Side-chain replacements in a minibinder against a pyridoxamine 5'-phosphate oxidase domain protein

The target is a pyridoxamine 5'-phosphate oxidase N-terminal domain-containing protein.

Target sequence: MPNKVDTTLSNELLTLLKREQYVLLSTIDHETTGPNVSAISWLYAVNERSIVFAVDSESRIVKNIRANDEITITLIGNESTYSIGGKAMLVEERMEGVPLKLTKYMLQIKEVRDVMFYGAKMSVEPAYEKTYDPEAAAKLDRSVMSELKKSNALT

Starting binder sequence: HREPQVHSGPPRLEPDGRWLLIIQYDPEGDGDFRIEAVIFSARSEEEAERIAEELVEEKLEELRRQQ

All structures and outcomes described here are computed predictions, not experimental measurements.

1. Leucine in place of Ile22, with histidine in place of Gln24, seems to hurt predicted binding relative to the starting design, the first parent. Both positions lie on the binder's third strand. Ile22 rests against target Pro99, Leu100 and Leu140, while Gln24 hydrogen-bonds to target Asp56 and the backbone of Lys101. The variant cannot be placed reliably on the target, and this trial does not separate the two replacements.

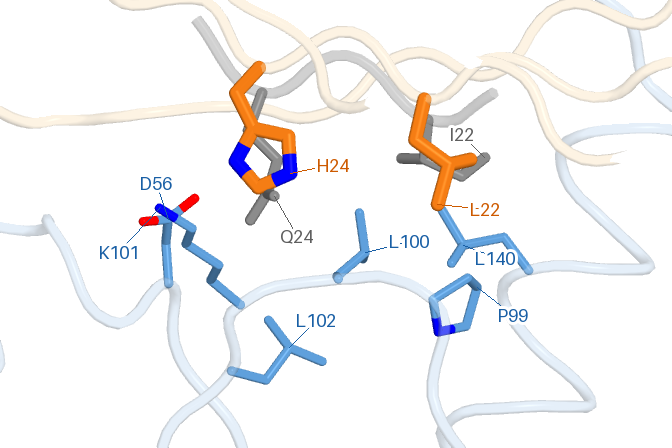
Leucine in place of Ile22 and histidine in place of Gln24, with old side chains gray, new ones orange, and target residues including Asp56, Leu100 and Lys101 blue. In every panel, a dashed line is a polar contact in that particular model; the text counts only contacts that most of the models share.

2. With tyrosine in place of Asp30, predicted binding is far stronger than the parent's. The aspartate, in a binder loop, only grazes target Arg60. Tyrosine lies against that arginine, gains a backbone hydrogen bond with it, and hydrogen-bonds to target Asn36. These contacts probably outweigh a new approach of like charges between binder Arg2 and target Arg60. This variant becomes the parent.

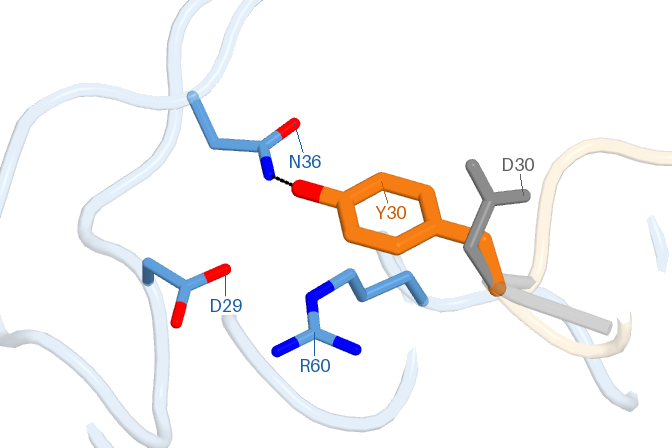
Tyrosine in place of Asp30, beside target Asp29, Asn36 and Arg60.

3. With lysine in place of Ile35, modelled binding moves sharply downward. On the fourth strand, isoleucine meets target Trp42, Tyr132 and Leu140. Lysine loses Tyr132, and binder Gln24 stops packing against target Lys101. A charged group is probably costly among these largely nonpolar neighbors, and the parent is kept.

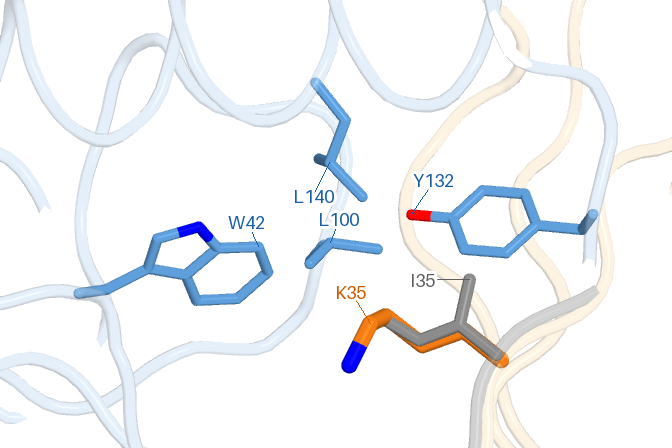
Lysine in place of Ile35, among target Trp42, Leu100, Tyr132 and Leu140.

4. Histidine in place of Gln24, now alone, registers a large fall in predicted affinity. The variant has no dependable bound arrangement, so its contacts are unknown. One inference is that a rigid ring cannot reproduce the way glutamine's amide links target Asp56 to the Lys101 backbone. Gln24 stays.

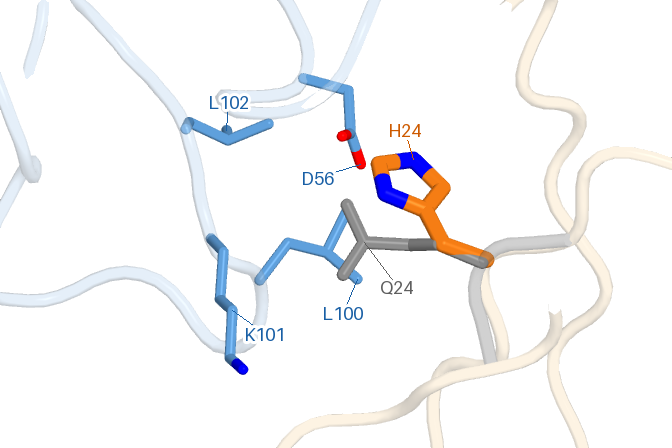
Histidine in place of Gln24, near target Asp56, Leu100 and Lys101.

5. The variant with glutamate in place of His7 and proline in place of Gly31 shows much poorer predicted binding. In the parent, first-strand His7 hydrogen-bonds to target Asp56, and loop residue Gly31 shares a backbone hydrogen bond with target Arg60. Glutamate might repel Asp56, and proline might distort the loop. The variant's placement is uncertain, however, and neither effect is isolated.

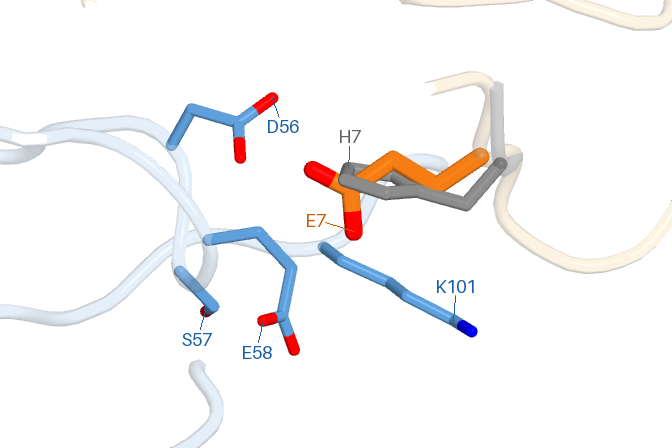
Glutamate in place of His7, with the variant laid onto the parent's pose near target Asp56, Glu58 and Lys101.

6. Taken on its own, leucine in place of Phe33 appears to disfavor modelled binding strongly. This loop phenylalanine covers target Asp56, Glu58 and Ser59, whereas leucine misses Glu58. Binder His7 also loses its hydrogen bond to Asp56, and binder Gln24 its packing against target Lys101, suggesting that the ring supports its neighbors.

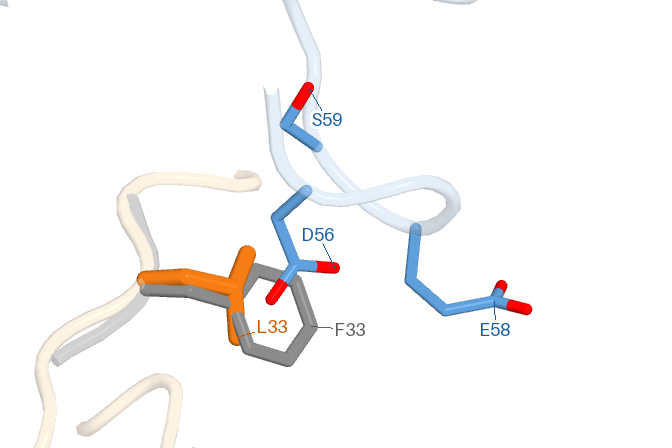
Leucine in place of Phe33, beside target Asp56, Glu58 and Ser59.

7. Glycine in place of Phe33 seems to hurt predicted binding greatly. Without a side chain, the position hardly reaches target Asp56 and Ser59, and binder His7 loses its contacts with target Asp56, Glu58 and Lys101. New packing by binder Ile35, Glu36 and Ile39 apparently cannot compensate, so Phe33 remains.

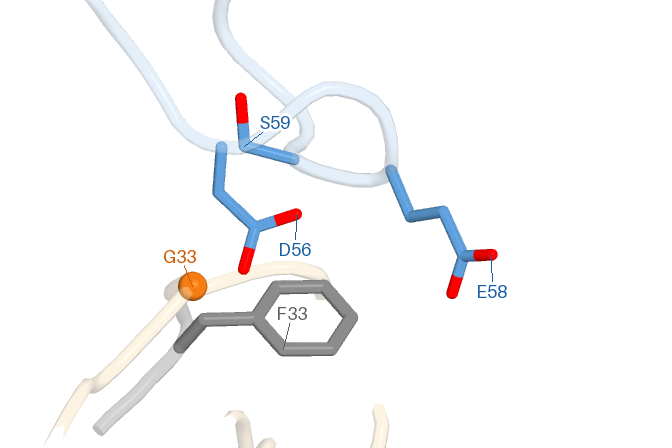
Glycine in place of Phe33, beside target Asp56, Glu58 and Ser59.

8. Leucine in place of Ile22 and arginine in place of Gln24 give far weaker predicted binding than the parent. Leucine alters the shape presented to target Pro99 and Leu100, and arginine could bring positive charge near target Lys101. No trustworthy bound structure emerges to test either idea, and neither replacement is kept.

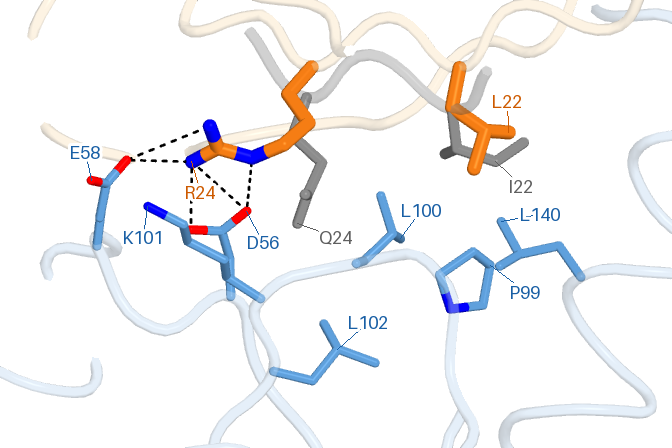
Leucine in place of Ile22 and arginine in place of Gln24, near target Asp56, Pro99, Leu100 and Lys101.

9. With threonine in place of Glu36, computed binding moves upward. The fourth-strand glutamate has no consistent target contact, and threonine only brushes target Tyr132, so the contacts do not explain the gain. Threonine's general preference for strands may contribute. This variant becomes the parent.

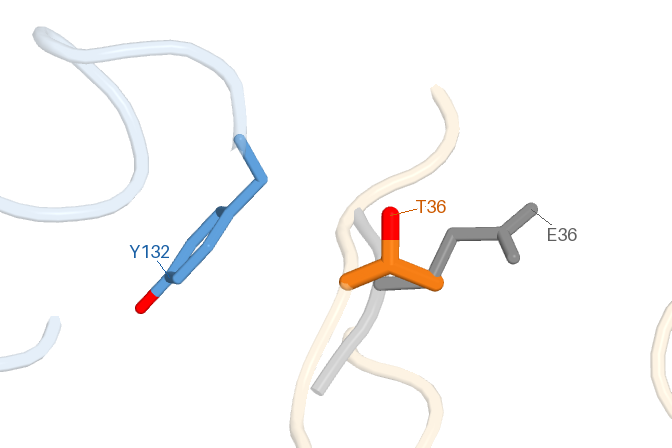
Threonine in place of Glu36, near target Tyr132.

10. Methionine in place of His7 registers a steep drop in predicted affinity. Like histidine, methionine lies against target Glu58 and Lys101, but it cannot donate a hydrogen bond to target Asp56. Packing alone therefore seems insufficient here, and His7 stays.

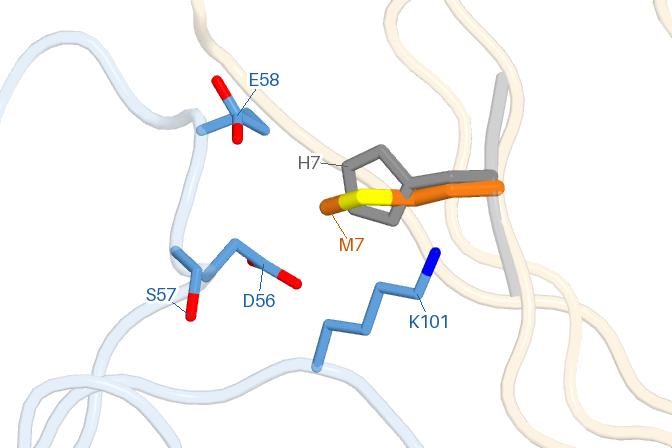
Methionine in place of His7, near target Asp56, Glu58 and Lys101.

11. The variant with tyrosine in place of Ile35 shows much poorer modelled binding. Tyrosine keeps contact with target Trp42 and reaches Leu100, but gives up Tyr132 and Leu140. Together with the lysine result, this suggests a site suited to a compact, nonpolar side chain. Ile35 is retained.

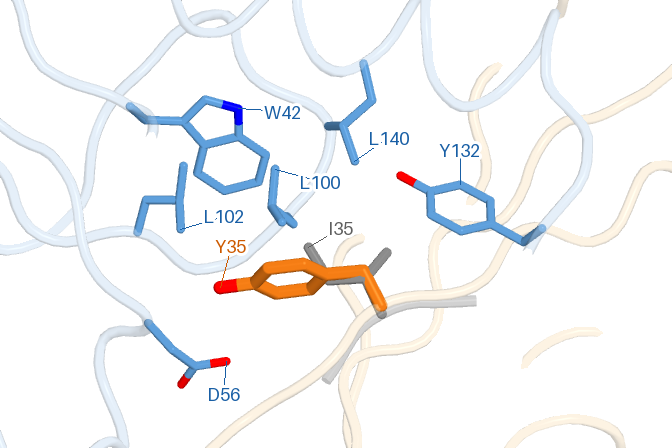
Tyrosine in place of Ile35, among target Trp42, Leu100, Tyr132 and Leu140.

12. Taken together, tyrosine in place of Ile22 and asparagine in place of Ala37 appear to favor predicted binding. Tyrosine preserves the contacts with target Pro99, Leu100 and Leu140, adds Tyr132 and Ala136, and hydrogen-bonds to the backbone of that helical alanine. On the binder's fourth strand, asparagine keeps Ala37's contact with target Tyr132 and also reaches Ala136. The broader coverage plausibly explains the gain, though neither replacement can be credited alone. Both pass into the new parent.

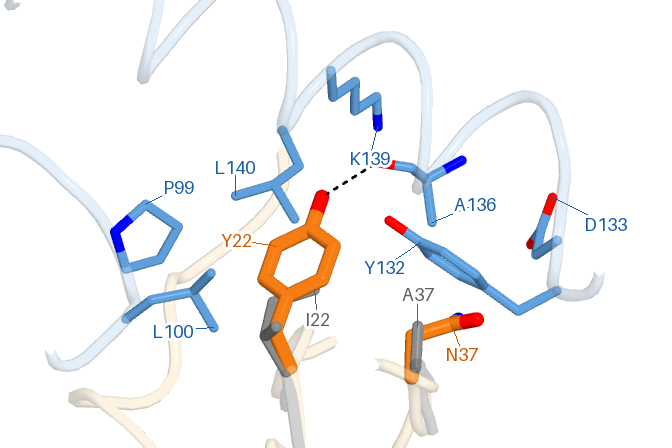
Tyrosine in place of Ile22 and asparagine in place of Ala37, near target Pro99, Tyr132, Ala136 and Leu140.

13. Asparagine in place of Phe33 seems to hurt computed binding. It adds a hydrogen bond to target Asp56 but loses the ring's contacts with target Glu58 and Ser59. As with leucine and glycine, a smaller residue covers less of this surface, which probably matters more than the added bond. The parent is unchanged.

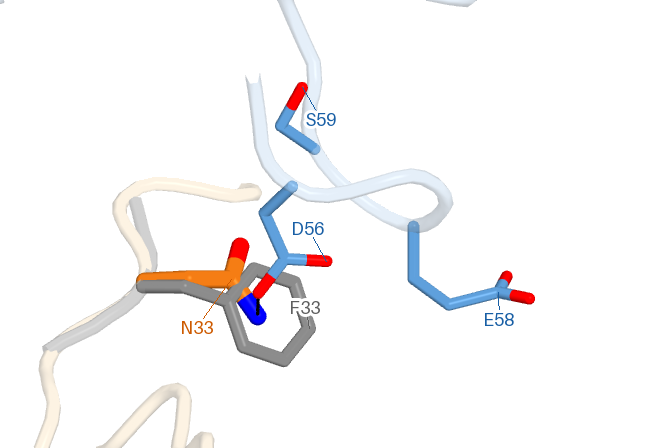
Asparagine in place of Phe33, beside target Asp56, Glu58 and Ser59.

14. With valine in place of Arg12 and phenylalanine in place of Gln24, predicted binding is far weaker than the parent's. Second-strand Arg12 hydrogen-bonds to the target backbone at Gly97 and Val98 and rests on Pro99, which valine only skims. Phenylalanine meets target Trp42, Asp56, Leu100 and Leu102 but forfeits both of glutamine's hydrogen bonds. Although binder Asn37 gains a bond to the backbone of target Asp133, losses at either or both replaced positions probably dominate.

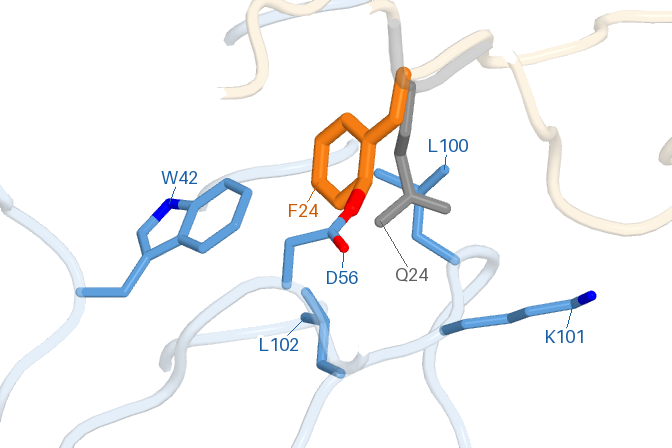
Phenylalanine in place of Gln24, among target Trp42, Asp56, Leu100 and Leu102.

15. With arginine alone in place of Gln24, modelled binding moves far downward. Arginine forms a salt bridge with target Asp56, but loses the bond to the backbone of target Lys101 and sits near that lysine's positive charge. Binder His7 also loses its hold on both residues. The salt bridge seems a poor exchange for the network around glutamine, which is kept.

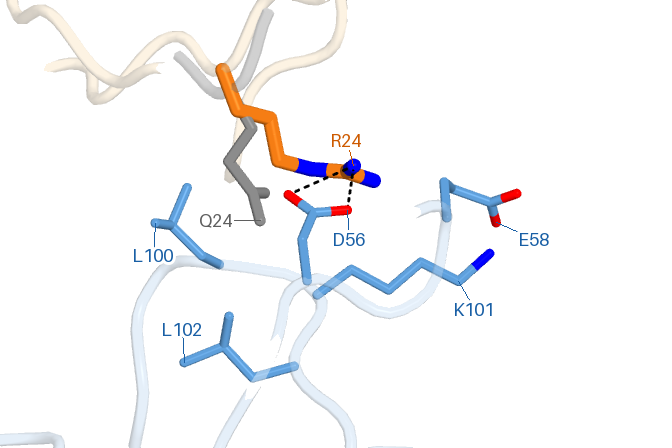
Arginine in place of Gln24, near target Asp56, Glu58 and Lys101.

16. Tryptophan in place of Ser8 registers a decline in predicted affinity. Both side chains make only glancing contact with target Lys101 from this binder loop. Elsewhere, binder Pro10 leaves target Pro99, while binder Ile35 gains target Leu100. These shifts do not clearly explain the result. Ser8 stays.

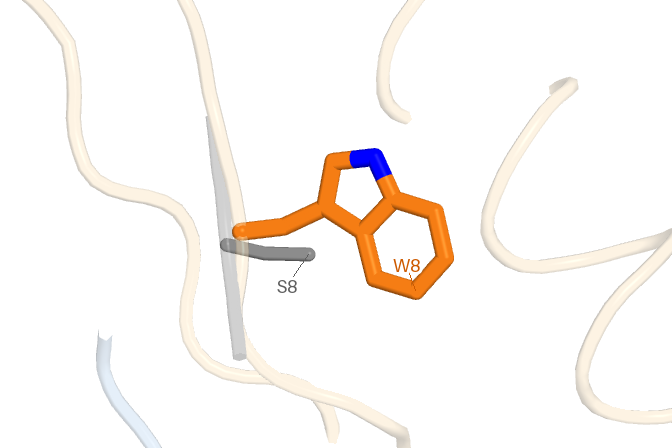
Tryptophan in place of Ser8, with no target residue close enough to be drawn.

17. The variant with arginine in place of His7 shows much poorer predicted binding. Arginine retains packing against target Glu58 and Lys101 and exchanges the Asp56 hydrogen bond for a salt bridge. Binder Ile35 and Asn37 gain contacts, but binder Pro10 and Gln24 lose packing against target Pro99 and Lys101, respectively. Considered alongside methionine, this suggests that both histidine's shape and its hydrogen bond matter.

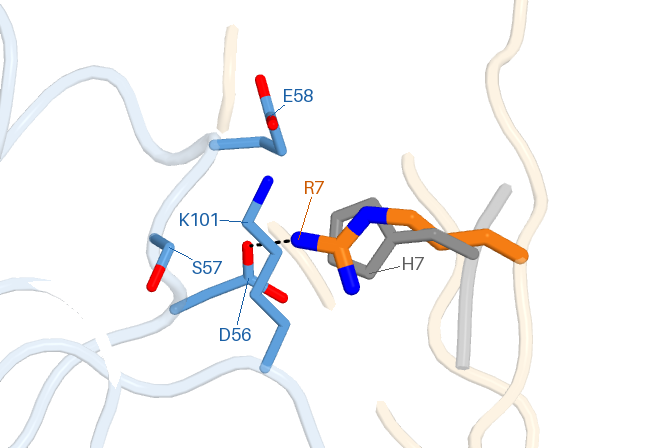
Arginine in place of His7, near target Asp56, Glu58 and Lys101.

The best design overall comes from trial 12 and is predicted to bind far better than the start, with a confidently modelled interface. It carries tyrosine in place of both Ile22 and Asp30, threonine in place of Glu36, and asparagine in place of Ala37.

Final binder sequence: HREPQVHSGPPRLEPDGRWLLYIQYDPEGYGDFRITNVIFSARSEEEAERIAEELVEEKLEELRRQQ

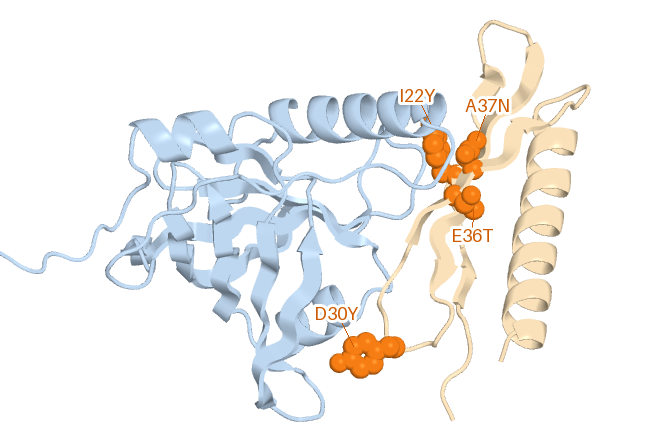
The whole final complex, with the target pale blue, the binder pale orange, and side chains that differ from the start as orange spheres.

The predictions favor a binder that surrounds target Asp56 with His7, Gln24 and Phe33: a compact hydrogen-bonding ring, an amide that also reaches the target's Lys101 backbone, and a broad aromatic face. They favor compact, nonpolar Ile35 against target Trp42, Tyr132 and Leu140, and binder Tyr30 against target Asn36 and Arg60. Binder Tyr22 and Asn37 are favored as a pair near target Ala136, and Thr36 is favored without a clear contact explanation. Binder Arg12 and Gly31 bond to the target backbone, although neither is tested alone.

The replacements to avoid, by these predictions, are smaller residues at binder position 33, charge or extra bulk at 35, tryptophan at 8, and those that disturb the hydrogen bonds at 7 and 24, even when they offer a salt bridge in return.